Scientist: The target is the YhbY family RNA-binding protein from Methylomicrobium lacus: MNSTDKKQLRAEAHSQKPVIMIGQAGLTPAVLAEIEIALDCHELLKVRIRAEREDRQRISQEIIASTGAELIQMIGQIAVLYRSNPEKRIKKEAPIKKSKPKPKPKPKPKPKKDFTNRW

The starting nanobody, numbered sequentially, is: DVQLVESGGGLVQAGGSLRVSCAASGRTSSIRDMGWFRQAPGKEREFVAAINVLAGLTYYADSVKGRFTISRDSAKNTVYLQMNSLKPEDTAVYYCAAADRGGGRRRLRPNFYDYWGQGTQVTVSS

Folding the sequences together gives this model.
């Protein structure tokens, strides 16, 4: 992710409240599952990590490793995470494919195998 | 590194059940996602199921939902695929895959995975 994209995500995240809190129990499997679901739904996520600095760093590193999210920003106890969900973009473009395609002007692109498959 | 070995494939009649296993060895503590893909002759490798190792969340292709169940035995670093109500269309080589990172929806794609097994043949007869 380039620096311009990160700047946009930081601005977008600024007004959001933390969606998930990590408290005394730390990063449990249940909390990690919540983070996974939230990233799929929102792509951009604030997590409050109620821990001392060393524990916050350790917890944030494990979240990143386990989810594949990118750490956009850390402000105090708040970690701002981003993970793209391509399914959200495919859903937005589905109505365009209803119309009969017109003759295209472009040559055939590099084959995207089974673009319509749902792997 | 990480090595994956599939087992449990075989011949089964339509409507039957089969369980395939994938044992991971080597540097397994770094694995975050594991999954199953399959490849029928003349077709590309397609996603079947995946599991996030730590959170336990599971993901399935539409064609197998309700029939297949992915599960994991963390003590053995082994992932299972229980295949019920099998159809001739399920005939394929089933490949186990693993990644050192979680990927959300990217785990549906073969190029997300870093490690692959050699595959196990599943044949469903009419």
């Amino acid at each position: 992710m380039n620096s311009t994209d990160k700047k946009q995500l930081r601005a977008e995240a600024h007004s959001q409240k933390p969606v998930i809190m990590i408290g005394q129990a730390g990063l449990t499997p249940a909390v990690l599952a919540e983070i996974e679901i939230a990233l799929d739904c929102h792509e951009l996520l604030k997590v409050r990590i109620r821990a001392e600095r060393e524990d916050r760093q350790r917890i944030s590193q494990e979240i990143i490793a386990s989810t594949g999210a990118e750490l956009i920003q850390m402000i105090g106890q708040i970690a701002v995470l981003y993970r793209s969900n391509p399914e959200k973009r495919i859903k937005k473009e589905a109505p365009i494919k209803k119309s009969k395609p017109k003759p295209k002007p472009k040559p055939k692109p590099k084959p995207k195998k089974d673009f319509t498959n749902r792997w | 590194d990480v090595q994956l070995v599939e087992s449990g494939g075989g011949l089964v009649q339509a409507g039957g059940s089969l369980r395939v296993s994938c044992a991971a060895s080597g540097r397994t503590s770094s694995i975050r996602d594991m999954g199953w893909f399959r490849q029928a002759p003349g077709k590309e490798r397609e996603f079947v199921a995946a599991i996030n190792v730590l959170a336990g969340l599971t993901y399935y292709a539409d064609s197998v939902k309700g029939r297949f169940t992915i599960s994991r035995d963390s003590a053995k670093n082994t992932v299972y695929l229980q295949m019920n109500s099998l159809k001739p269309e399920d005939t394929a080589v089933y490949y186990c895959a693993a990644a050192d990172r979680g990927g959300g929806r990217r785990r549906l794609r073969p190029n997300f995975y870093d490690y692959w097994g050699q595959g196990t043949q599943v044949t469903v007869s009419s």

All structures and binding outcomes here are predictions from modeled complexes, not measurements.

What happens with R to Y at position 32, L to K at 57 and R to T at 101?

Colleague: Together they are predicted to weaken binding. In the parent sequence, binder R32 forms a salt bridge with target E62, L57 rests against target A33 and E36, and R101 grazes target A65. Losing that charge pair or the leucine's packing could matter, but the variant has no reliable pose. The mutations are dropped.

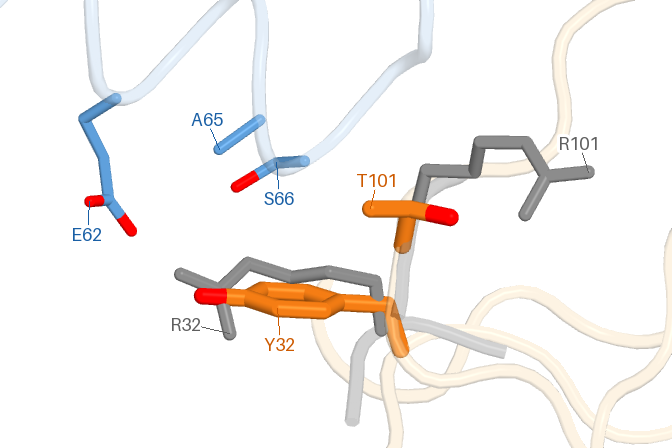
R to Y at 32 and R to T at 101 near target E62, A65 and S66, with old side chains gray, new ones orange and target residues blue. In every panel, a dashed line is a polar contact in that particular model; the discussion ignores those that don't recur across predictions.

Scientist: What about L to Y at position 54, in CDR2, with R to E at 106, in CDR3?

Colleague: The pair is computed to be favorable and is carried forward. The pose shifts, and where L54 met target L32, Y54 lies against target L27 and E62. E106 gives up the arginine's hydrogen bond to the backbone of target G68. The larger aromatic side chain may find more surface to cover, though neither mutation is isolated.

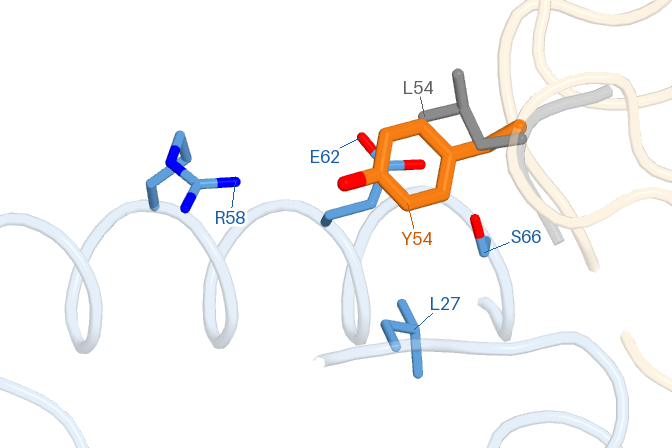
L to Y at 54, with target L27, R58, E62 and S66.

Scientist: And R to H at position 105?

Colleague: It is predicted to be harmless, without a clear gain, so the parent sequence stays. R105's salt bridge with target D40 gives way to a hydrogen bond with target N85 and packing along N85, P86 and E87. The two arrangements may roughly balance.

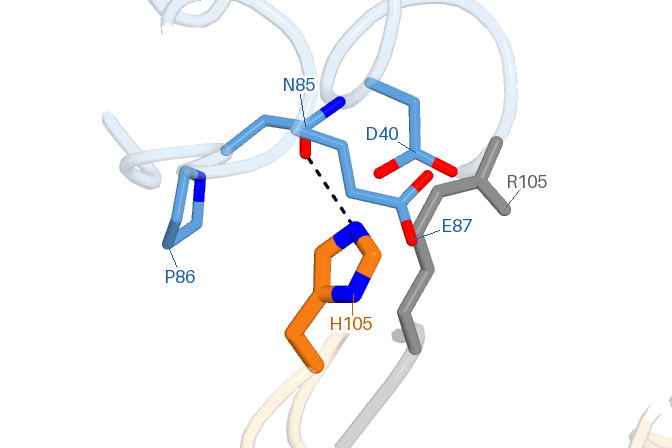
R to H at 105, with target D40, N85, P86 and E87.

Scientist: Suppose we take R to Y at position 105 with L to T at 108?

Colleague: That is computed to be unfavorable and is not kept. Y105 trades the bridge to target D40 for contact with target P86, perhaps a poorer exchange than histidine's. Neither residue at 108 holds a steady contact, but that doesn't rule out an effect.

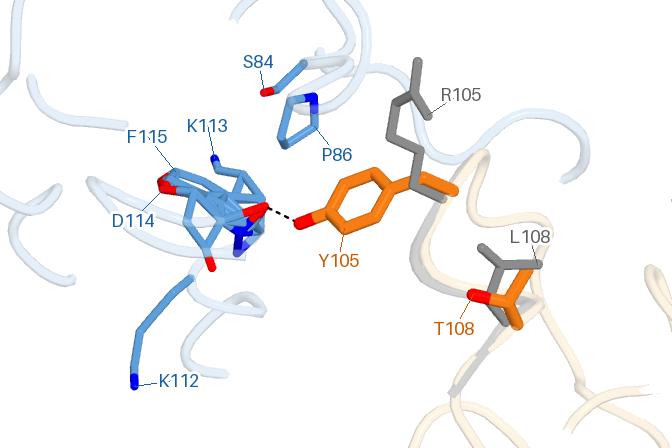
R to Y at 105 and L to T at 108, near target P86, D114 and F115.

Scientist: How do A to E at position 55 and L to N at 57 fare?

Colleague: They are predicted to weaken binding sharply, so we discard them. Binder A55 and L57 both cover target L32, and L57 also meets A33. Charged or polar groups probably suit this hydrophobic helix face poorly, although the variant's placement is uncertain.

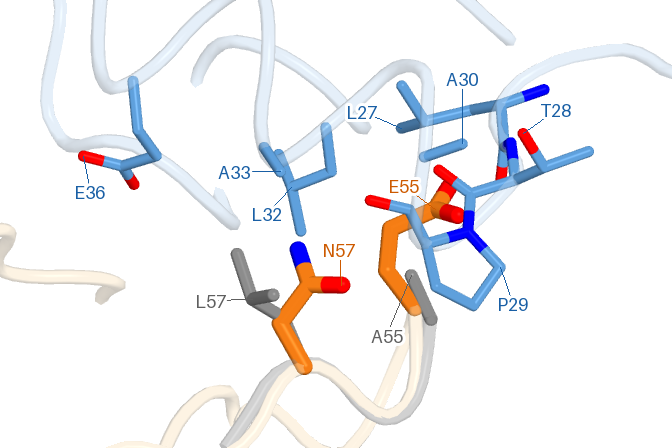
A to E at 55 and L to N at 57, near target P29, L32 and A33.

Scientist: What of R to Q at position 101, R to H at 105 and D to N at 114?

Colleague: The combination is predicted to be helpful and becomes the parent sequence. H105 leaves target D40 for P86 and E87. Position 101 still only brushes target A65, and 114 has no lasting contact. In the shifted pose, binder Y54 gains a hydrogen bond to the backbone of target L27 and packs against T28 and P29. Histidine alone made little difference, so the other mutations probably contribute, perhaps indirectly.

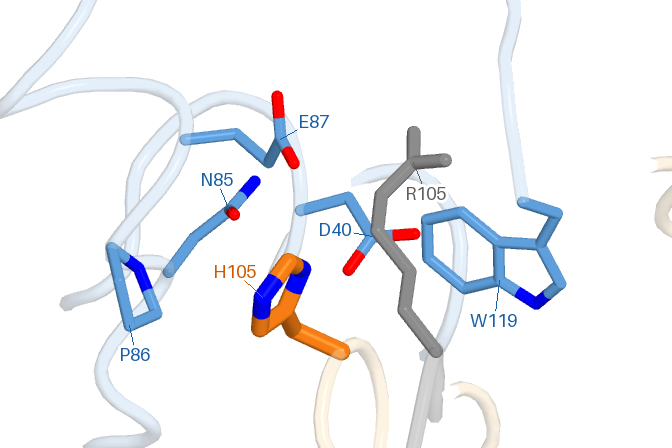
R to H at 105, with target D40, P86, E87 and W119.

Scientist: Next, Y to M at position 54, Y to W at 59 and G to R at 102?

Colleague: These are computed to be strongly unfavorable, with no dependable pose, and are rejected. Methionine lacks the ring and hydroxyl that Y54 presents to the target's L27 to L32 stretch, while Y59 only skims target E36. G102 makes backbone hydrogen bonds with target A65 and G68, a close approach that arginine might obstruct.

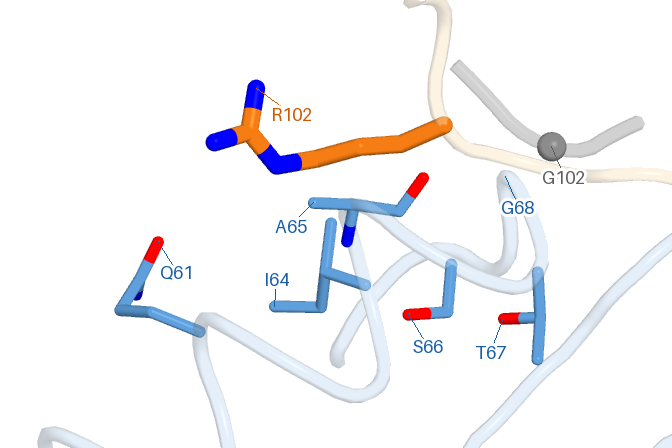
G to R at 102, with target A65, S66, T67 and G68.

Scientist: And G to Q at position 102, H to Y at 105 and L to E at 108?

Colleague: Binding is predicted to weaken greatly, so nothing carries over. Glutamine could disturb G102's backbone pairing, tyrosine alters the ring beside target P86 and E87, and glutamate adds charge at 108. With no trustworthy pose, the cause stays open.

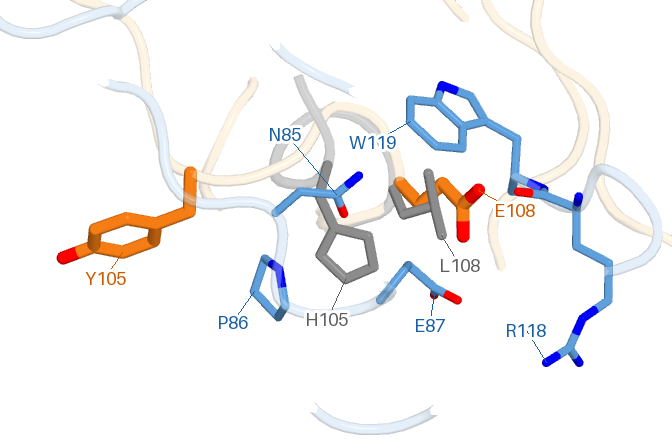
H to Y at 105 and L to E at 108, near target P86, E87 and W119.

Scientist: What follows from Y to K at position 54, G to L at 103 and H to P at 105?

Colleague: The set is predicted to be very harmful and is dropped. It removes Y54's aromatic surface and H105's imidazole, and adds bulk where G103 bonds backbone to backbone with target T67. Proline may also constrain CDR3, but the new contacts are unresolved.

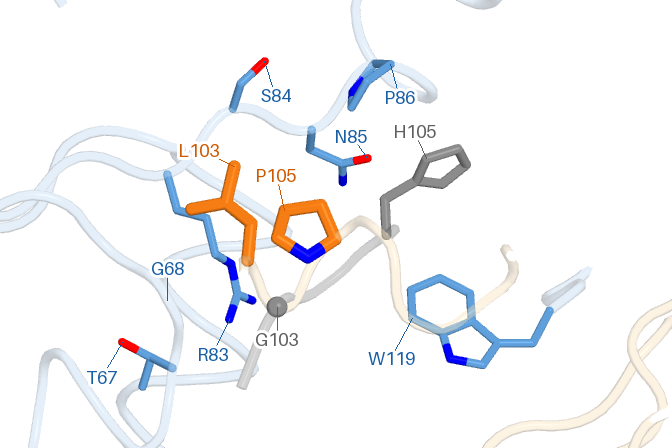
G to L at 103 and H to P at 105, near target T67, G68 and P86.

Scientist: How about L to Y at position 57, G to V at 104 and L to I at 108?

Colleague: They are computed to be highly unfavorable, leaving the parent sequence in place. L57 fits against target A33 and E36, and G104 lightly touches target D40, T67 and R83. Larger side chains might crowd either spot, though no convincing pose emerges.

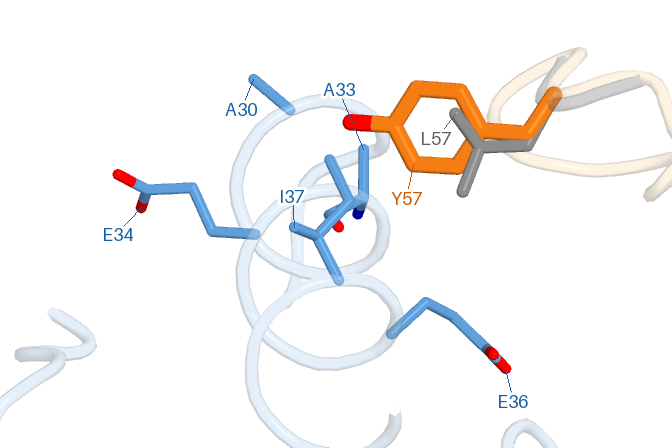
L to Y at 57, with target A33, E36 and I37.

Scientist: Take Y to S at position 59 with G to M at 102.

Colleague: That pair is predicted to weaken binding severely and is set aside. The variant cannot be placed reliably. Since Y59 hardly reaches target E36, I suspect disruption of G102's backbone bonds, but that is an inference.

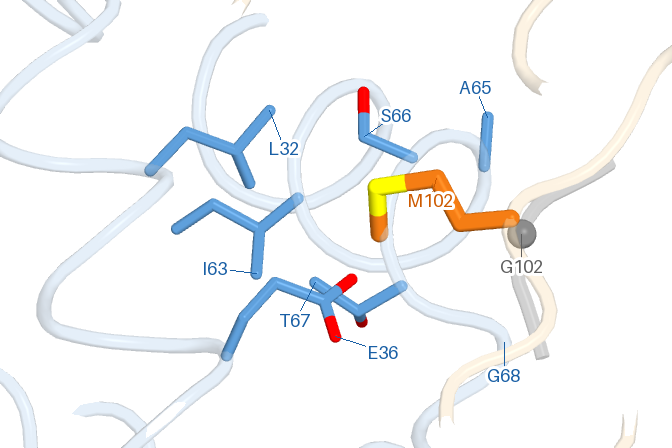
G to M at 102, with target A65, T67 and G68.

Scientist: What about Y to I at position 54, Q to V at 101 and H to R at 105?

Colleague: Together they are predicted to be very harmful, so they go no further. No pose is secure. Arginine at 105 served about as well as histidine earlier, and Q101 scarcely meets target A65, making the loss of Y54's contacts a plausible cause.

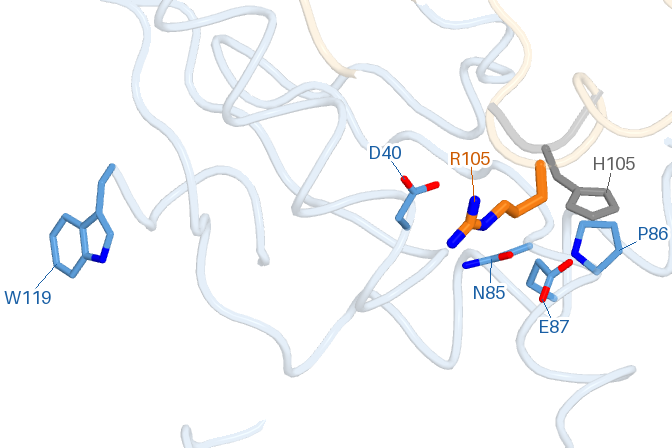
H to R at 105, with target D40, P86 and E87.

Scientist: And L to I at position 57, G to S at 102 and L to R at 108?

Colleague: They are computed to be markedly unfavorable and are not adopted. Even serine may hinder the backbone approach at 102, isoleucine reshapes the contact with target A33, and arginine puts charge at 108. An uncertain pose leaves these possibilities unseparated.

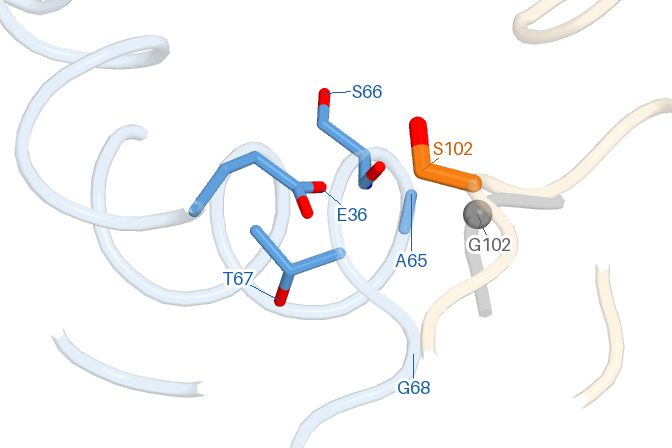
G to S at 102, with target A65, T67 and G68.

Scientist: What does L to V at position 108 do alone?

Colleague: It is predicted to weaken binding greatly, so leucine stays. Neither residue contacts the target steadily, so direct contacts don't explain it. The pose moves, and binder Y54 loses target T28 and P29. Leucine may help shape CDR3, which could also bear on the earlier trials that changed it.

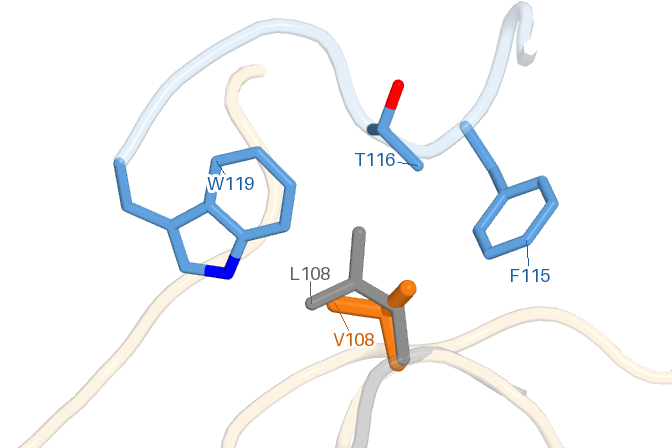
L to V at 108, with target F115, T116 and W119.

Scientist: How about Y to F at position 54 with G to S at 103?

Colleague: The pair is predicted to be very harmful and is discarded. Phenylalanine keeps the ring but lacks the hydroxyl that probably bonds to target L27. Serine may upset G103's pairing with target T67. Either could explain the lack of a well-defined pose.

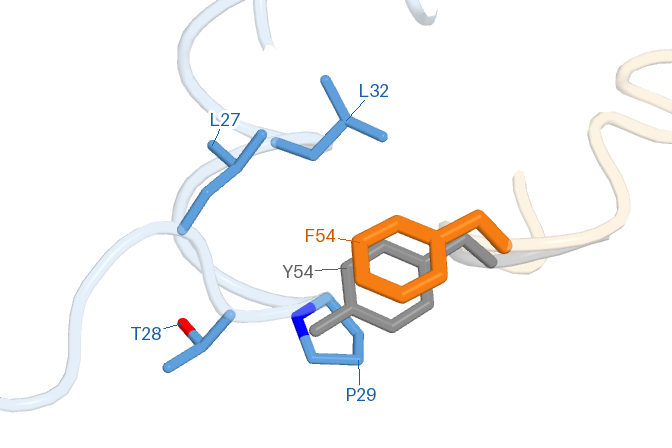
Y to F at 54, with target L27, T28, P29 and L32.

Scientist: And N to Q at position 52?

Colleague: This mutation is predicted to strengthen binding, and we keep it. Both amides only graze target L32, E36 and S66. Binder R32 gains packing on S66, while G102 loses its bond to target G68. The longer side chain may adjust the fit, but the contacts offer no clear explanation.

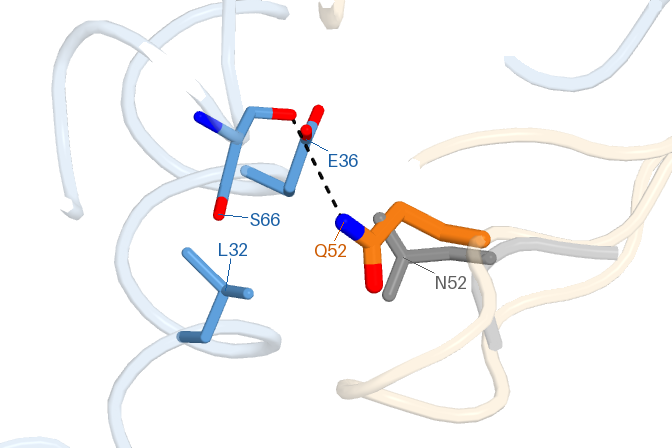
N to Q at 52, with target L32, E36 and S66.

Scientist: What about Y to K at position 59 and R to K at 107?

Colleague: They are computed to be about neutral, so the parent sequence stands. K59 gains a salt bridge with target D40, while K107 loses arginine's bridge to target E36 and its proximity to the similarly charged target R83. One charge pair may compensate for the other.

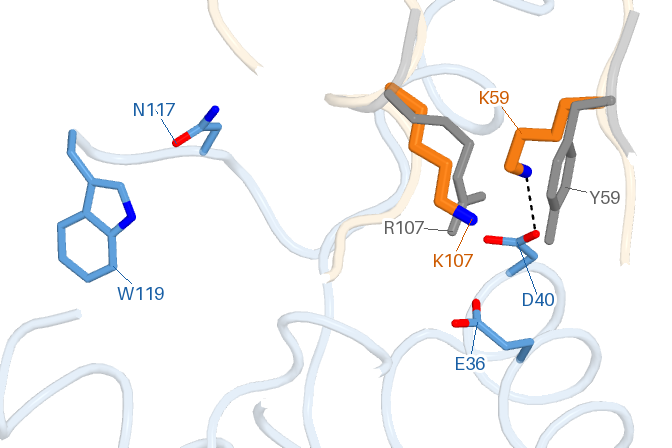
Y to K at 59 and R to K at 107, with target E36 and D40.

Scientist: Which design comes out best overall?

Colleague: The one with Q52, Y54, Q101, H105, E106 and N114, predicted to bind far more strongly than the start: DVQLVESGGGLVQAGGSLRVSCAASGRTSSIRDMGWFRQAPGKEREFVAAIQVYAGLTYYADSVKGRFTISRDSAKNTVYLQMNSLKPEDTAVYYCAAADQGGGHERLRPNFYNYWGQGTQVTVSS

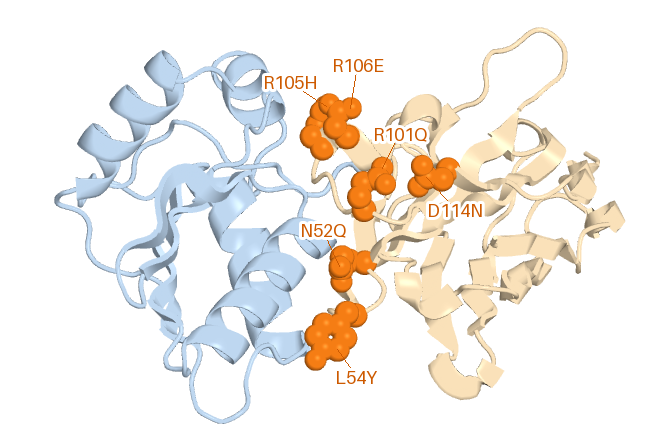
The whole final complex, with the target pale blue, the binder pale orange and side chains that differ from the start as orange spheres.

Scientist: So what does this target want from a binder?

Colleague: The predictions favor a CDR2 with tyrosine at 54 against target L27 to L32, and nonpolar A55 and L57 on the helix bearing target L32, A33 and E36. Glutamine beats asparagine at 52. Positive side chains meet the target's acids, with R32 at E62 and R107 at E36, though lysines at 59 and 107 do about as well.

In CDR3, they favor glycines at 102 and 103, whose backbones pair with target A65 and T67. H105 lies against target P86, E87 and W119, and L108 also reaches W119 in the best design.

They argue against adding side chains at those glycines, replacing Y54, putting polar groups at 55 and 57, or shortening L108. Only that last warning rests on a single mutation; the others come from combinations.